Tuning a minibinder against a Eubacteriales protein

The target is a putative transcriptional regulator from Eubacteriales, possibly just one domain of it.

Target sequence: MYQLPESELDIMLIIWKTKEEKIGVNNIAQQLSQQKEITAGALHSYLNRLVEKKFLECCKEGKYRYFKPLISESEYKQEEGKSIVDKLFGGSVSNLVNCLYKKNKLTLKDIEELKDFVDHYSEE

Starting binder sequence: SILSPEKAAFATEYFRQEVERTLREEQGLSPEEARFVANIIAEGLRKALKERRERLLRRRAAQ

Here is the predicted structure of the unmutated complex.
Amino acid sequence: MYQLPESELDIMLIIWKTKEEKIGVNNIAQQLSQQKEITAGALHSYLNRLVEKKFLECCKEGKYRYFKPLISESEYKQEEGKSIVDKLFGGSVSNLVNCLYKKNKLTLKDIEELKDFVDHYSEE
Amino acid sequence: SILSPEKAAFATEYFRQEVERTLREEQGLSPEEARFVANIIAEGLRKALKERRERLLRRRAAQ
Repeated sequence: MYQLPESELDIMLIIWKTKEEKIGVNNIAQQLSQQKEITAGALHSYLNRLVEKKFLECCKEGKYRYFKPLISESEYKQEEGKSIVDKLFGGSVSNLVNCLYKKNKLTLKDIEELKDFVDHYSEE
Repeated sequence: SILSPEKAAFATEYFRQEVERTLREEQGLSPEEARFVANIIAEGLRKALKERRERLLRRRAAQ
């Protein structure tokens, strides 16, 4: 699953919040304008990318395009959280937890080791 | 890259759930014990991510 750039995630958050089965471009633009300036061309470009990434399905009714989310908010949050955590710890969290629990029963020293992993989280 | 607070929250919640599941299913802790330990460990991660973000923002501002 793609890790969305901030502008694309902002759009998905708007779509997930509306609680409608599908949403039109004008509604998305109206809500997005409350938090940032964006041109109509840029919005259409972001929406096209989200369709290409299979986060949205585009439906055409007459002249107008409507969008339906293909990925739920909870599903996205879980997958993005997992991706971040896997990178932070360089592998499976369950293996790390099992190892630490068997040795030390997850003590305060183990919490300090978490800080080492976070401090060494690589930047691009 | 510097994690946004939203992405840090996604990571922390996923981590908490995975710790809790692992302790309960693979180490045999009761649901209450697993939840208690997972909450403590996840709070440690949340604080570490917050401190890392603040440090990186200060470093970026100094450049």

All structures and changes in binding described here are computer predictions, not laboratory measurements.

Q: On the binder's first helix, F10 rests against target K77 and E80, and Y14 against G81, K82 and V85. What happens with F10I and Y14A?

A: Predicted affinity decreases sharply, and the binder has no reliable placement on the target. Losing both aromatic rings probably strips away too much packing surface. The starting binder remains the parent sequence.

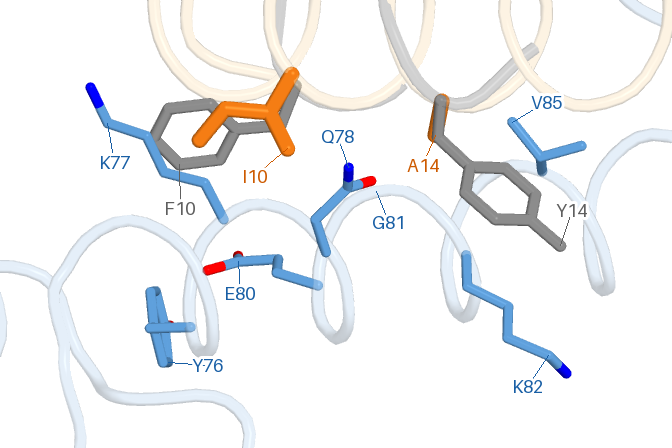
Binder Y14A and F10I, overlaid on the parent's pose near target K77, E80 and V85, with old side chains gray, new ones orange and target residues blue. Only one of the repeated predictions is pictured each time, with dashes for its possible hydrogen bonds; the text follows the consensus of the predictions, so the two can differ.

Q: On the second helix, R52 lies against target V118 and Y121 and hydrogen-bonds to their backbone, while R59 forms a salt bridge with E123. How do R52Y and R59Y fare?

A: The pair is predicted to weaken binding and is dropped. Y52 only grazes target S122, E123 and E124, Y59 finds no lasting partner, and binder R55 loses its salt bridge to D119. Uncharged rings seem a poor match for the target's acidic tail.

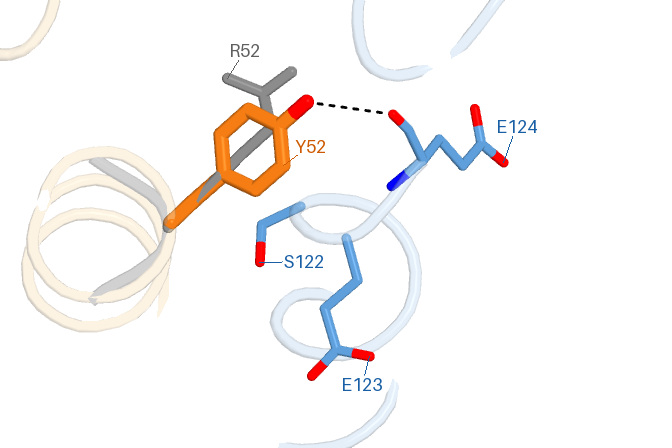
Binder R52Y beside target S122, E123 and E124, with the parent overlaid on the new pose.

Q: F10T changes the ring beside target K77 and E80, and R52M the arginine bonded to the backbone of V118 and Y121. What is the result?

A: Predicted affinity decreases steeply, with no dependable pose, so the parent stays. Threonine offers little packing surface and methionine's side chain cannot donate hydrogen bonds. Either could be responsible.

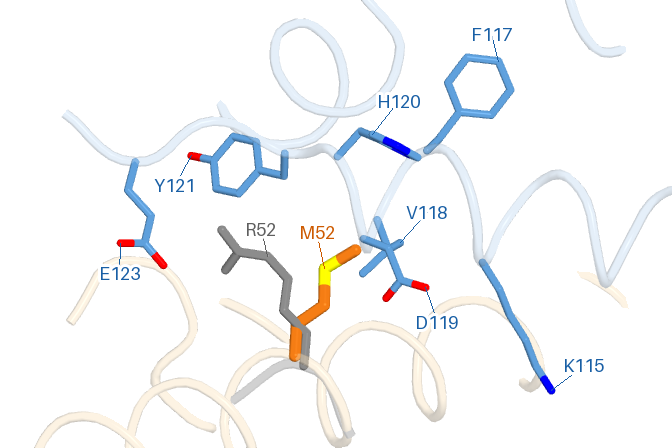
Binder R52M overlaid on the parent's pose near target V118, D119 and Y121.

Q: Also on the second helix, L45 just brushes target L88, F89 and V118, and L56 sits against E123. What do L45I and L56R do?

A: They are predicted to weaken binding greatly, and neither is kept. I45 packs against target L114, R56 hardly reaches E123, and the unchanged binder R52 loses its backbone hydrogen bonds. Isoleucine's branching close to the backbone may shift how the helix sits.

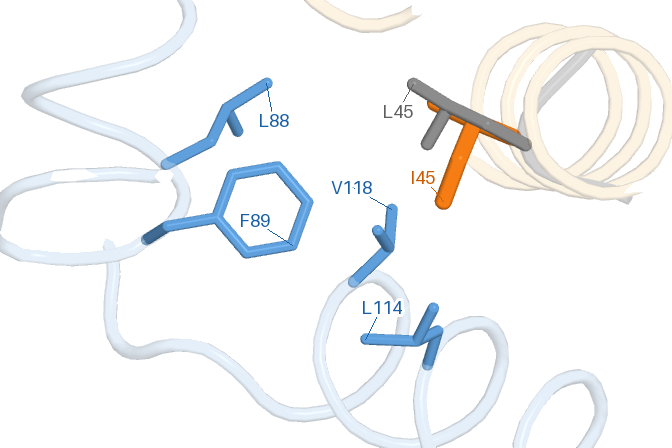
Binder L45I among target L88, F89, L114 and V118.

Q: E26, late in the first helix, hydrogen-bonds to target N98, and R55, on the second, pairs with D119. What about E26Y with R55Q?

A: Predicted affinity decreases, and the parent stands. Y26 leans on N98 without the hydrogen bond, Q55 makes no sustained contact, and binder R52 loses its bond to the V118 backbone. A new bond from binder T22 to target S94 apparently does not compensate.

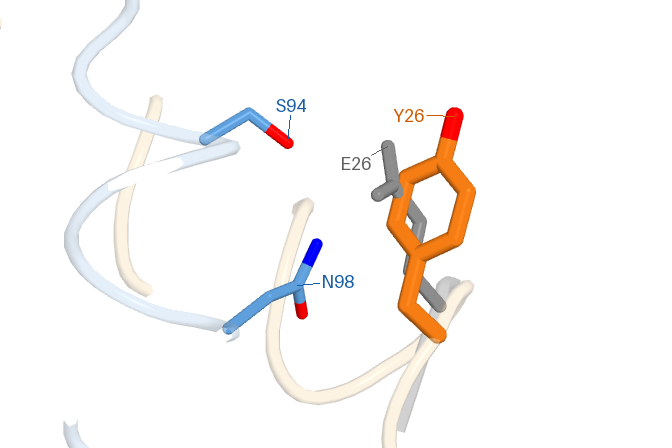
Binder E26Y beside target S94 and N98.

Q: On the first helix, F15 nestles among target V85, F89, V93 and L114, and R21 skims S94. On the second, L49 meets L88 and V118, and R59 pairs with E123. How does a design with F15R, R21L, L49F and R59E behave?

A: Predicted affinity decreases drastically, no credible pose emerges, and the design is discarded. Placing arginine's charge in a hydrophobic patch is the leading suspect, but F49 could also crowd its neighbors, and E59 could repel target E123.

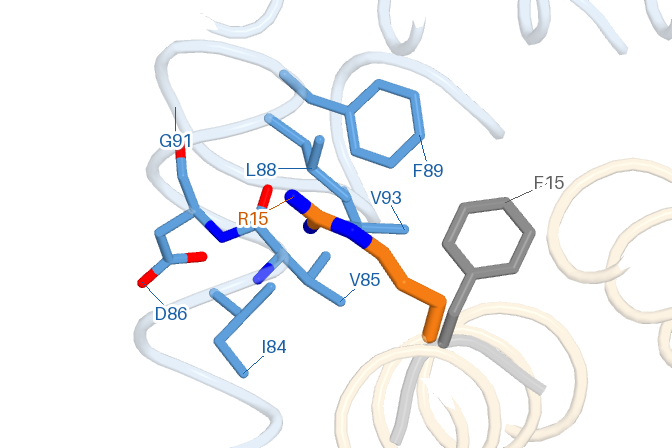
Binder F15R overlaid on the parent's pose near target V85, F89 and V93.

Q: Early in the first helix, K7 lies against target E80 and I84 and forms a salt bridge with E80, while F10 touches K77 and E80. What follows from K7R and F10M?

A: Predicted affinity increases, and this design becomes the parent sequence. R7 keeps the E80 bridge and I84 contact, adds a bridge to target E6, hydrogen-bonds to Y76 and the L4 backbone, and packs against L9. M10 adds target L9 and Y76 to the old contacts. Arginine's broad charged tip and methionine's flexibility probably both help the helix engage the target's N-terminal region.

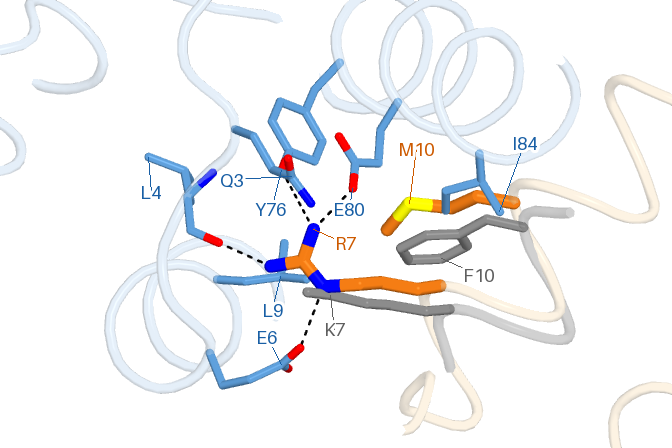
Binder K7R and F10M near target L4, E6, L9, Y76, E80 and I84.

Q: Binder E6 touches target L13, and R7 bridges target E6 and E80. On the second helix, I40 grazes I111 and R52 holds the backbone of V118 and Y121. What comes of E6R, R7L, I40L and R52K?

A: Predicted affinity is essentially unchanged, so the parent is retained. R6 forms salt bridges with target E6 and D10, L7 packs against E80 and I84, and L40 has no regular partner. K52 bonds to the backbone of V118, D119 and Y121. R6 may offset the bridges lost at position 7, while lysine appears able to do R52's job.

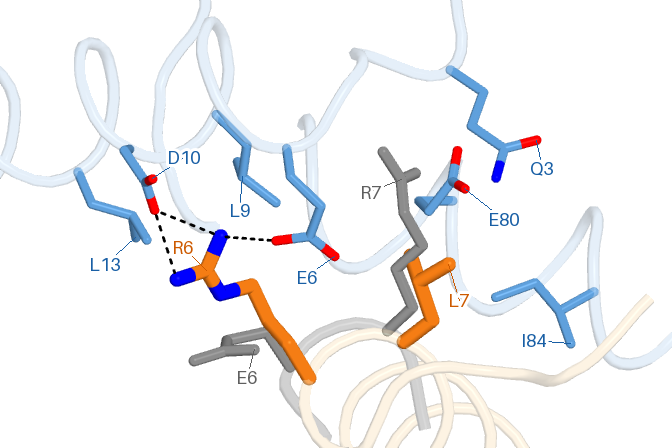
Binder R7L and E6R near target E6, D10, L13, E80 and I84.

Q: R7G replaces the arginine linking target E6, Y76 and E80, and F15L the ring among V85, F89, V93 and L114. How does the binder respond?

A: These swaps are predicted to weaken binding severely and are set aside. G7 scarcely touches I84, and L15 reaches only V85 and V93. Binder I2 moves against target I84, L88 and Y121, suggesting a rearranged N-terminus. Glycine may loosen the helix, and leucine may underfill the hydrophobic patch.

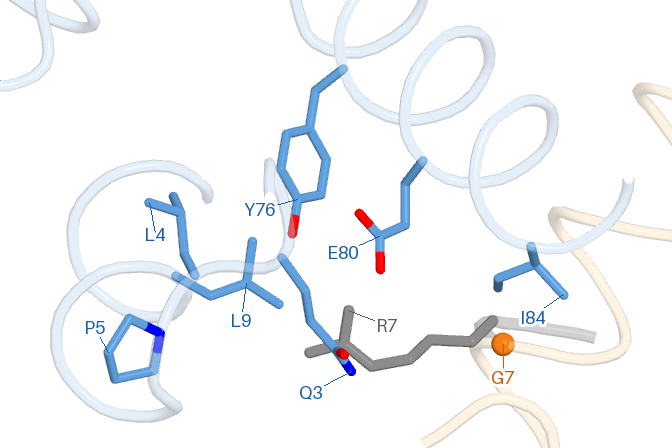
Binder R7G near target L4, L9, Y76, E80 and I84.

Q: L29, in the loop between the helices, rests on target Y101, and R52 grips the backbone of V118 and Y121. What is the effect of L29F and R52L?

A: A large decrease in predicted affinity leaves the parent in place. F29 makes only glancing contact with Y101, L52 lies against S122, and binder L49 comes away from V118. As with tyrosine and methionine, losing the positively charged hydrogen-bond donor at 52 is a plausible cause.

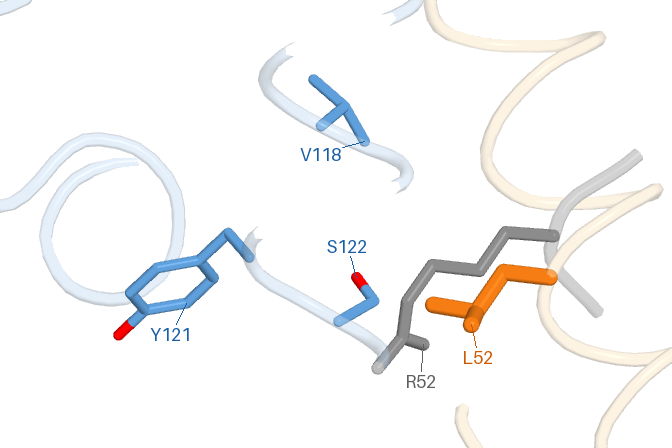
Binder R52L near target V118, Y121 and S122.

Q: R7 pairs with target E6 and E80, and binder E26 bonds to N98. Where do R7V and E26S lead?

A: Predicted affinity decreases substantially, and both are dropped. V7 sits against target K77 and E80, binder M10 loses Y76 and E80, and S26 hardly meets N98. Both new side chains may be too short to preserve the parent's fit.

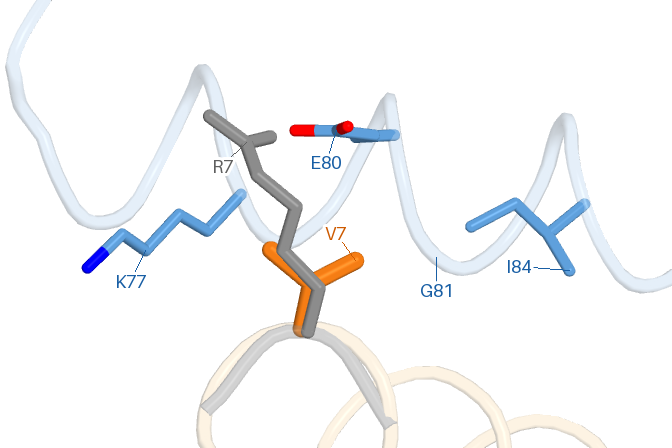
Binder R7V near target K77, E80, G81 and I84, with the parent overlaid on the new pose.

Q: On the second helix, L49 packs against target L88 and V118, and R55 pairs with D119. What happens with L49A and R55H?

A: Binding is predicted to weaken greatly, so the parent stays. A49 only brushes V118, H55 has no stable contact, and binder F15 loses target L114. Alanine probably leaves a gap where leucine met the hydrophobic surface.

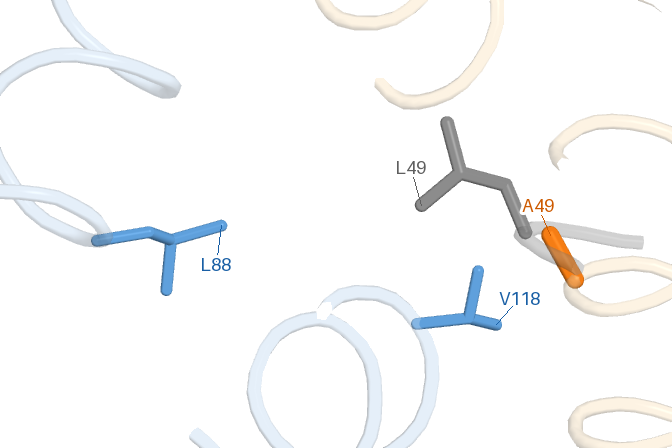
Binder L49A beside target L88 and V118.

Q: F36, on the second helix, has no lasting target contact, whereas R55 has its bridge to D119. How do F36K and R55K turn out?

A: They are predicted to strengthen binding, and both enter the parent sequence. Neither lysine holds a steady contact, so the D119 bridge is apparently dispensable. Binder R52 gains packing against D119 and a salt bridge with E123, but loses its bond to the V118 backbone. The contacts do not clearly explain the gain.

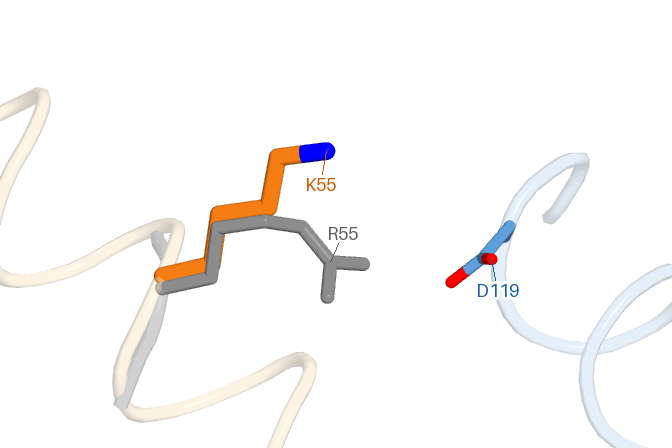
Binder R55K beside target D119.

Q: On the first helix, binder E6 now just grazes target L13, V19 touches V97, and T22 meets S94 and V97. R35, on the second, has no consistent partner. What do E6V, V19A, T22I and R35A bring?

A: Predicted affinity increases, and all are carried into the parent. V6 packs against L13, and I22 covers V93 as well as S94 and V97. A19 only skims V97, and A35 stays clear of the target. Binder F15 trades L114 for L96, and E26 gains a bond to S94. Better hydrophobic coverage is a likely reason, though no swap can be singled out.

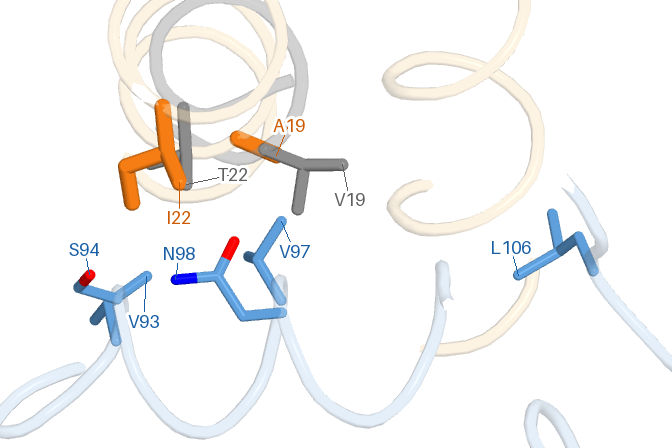
Binder T22I and V19A near target V93, S94 and V97.

Q: M10 lies against target L9, Y76, K77 and E80, and F15 against V85, F89, V93 and L96. What about M10D with F15V?

A: Predicted affinity decreases sharply, the pose becomes uncertain, and the parent is unchanged. Aspartate would put a negative charge near target E80, and valine is probably too small to replace the ring.

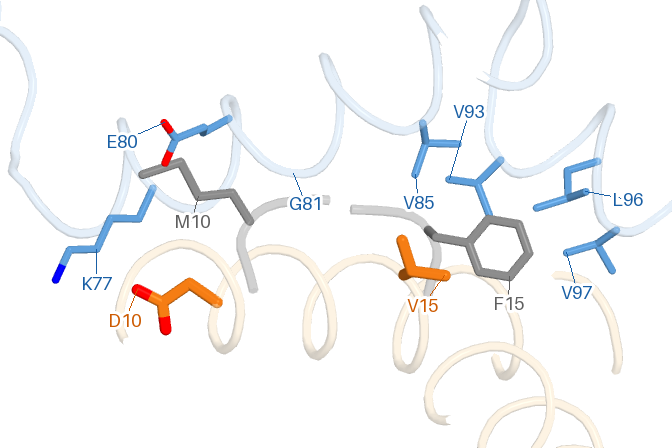
Binder F15V and M10D near target K77, E80, V85, V93 and L96.

Q: R7 bridges target E6 and E80 and bonds to Y76 and the L4 backbone, while K55 barely reaches D119. What results from R7N and K55R?

A: The pair is predicted to weaken binding considerably and is not kept. R55 recovers the D119 bridge, but N7 touches only I84, and binder M10 loses target L9. Since earlier parents tolerated R55, the short, uncharged asparagine is the likelier cause.

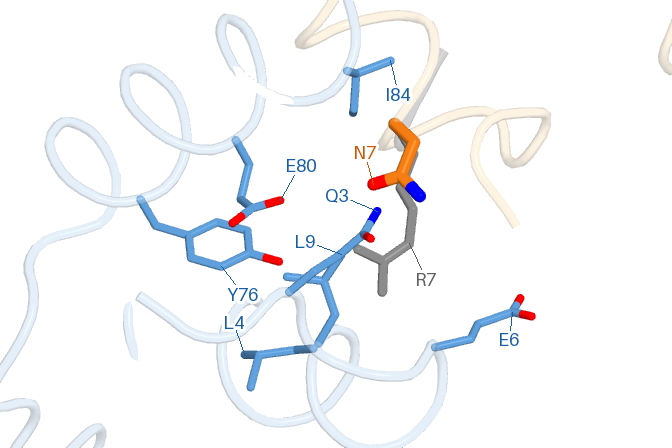
Binder R7N near target L4, E6, Y76, E80 and I84.

The best design overall carries E6V, K7R, F10M, V19A, T22I, R35A, F36K and R55K. Its interface is modelled with confidence, and its predicted affinity is far higher than the starting binder's.

Final binder sequence: SILSPVRAAMATEYFRQEAERILREEQGLSPEEAAKVANIIAEGLRKALKERREKLLRRRAAQ

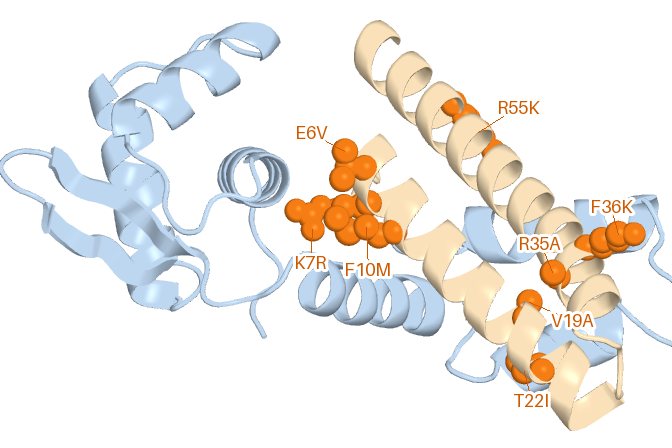
The whole final complex, with the target pale blue, the binder pale orange and side chains that differ from the start as orange spheres.

Because swaps always came in groups, lessons about single positions are inferences. The predictions favor a hydrophobic center: phenylalanine at binder position 15 against target V85, F89, V93 and L96, tyrosine at 14 over G81, K82 and V85, isoleucine at 22 on V93 and V97, and leucines at 45 and 49 against F89, L88 and V118.

At the edges, they favor arginine at binder 7 between target E6 and E80, with methionine at 10 against L9 and Y76. Leucine at 7 is tolerated in a design that also has arginine at 6. Position 26 suits glutamate bonded to target S94 and N98, and 52 suits arginine or lysine reaching the backbone of V118 and Y121. A salt bridge from 55 to target D119 appears optional.

The predictions argue against short side chains at binder 7 and 10, shrinking 14, 15 or 49, putting a charge at 15, and leaving 52 uncharged.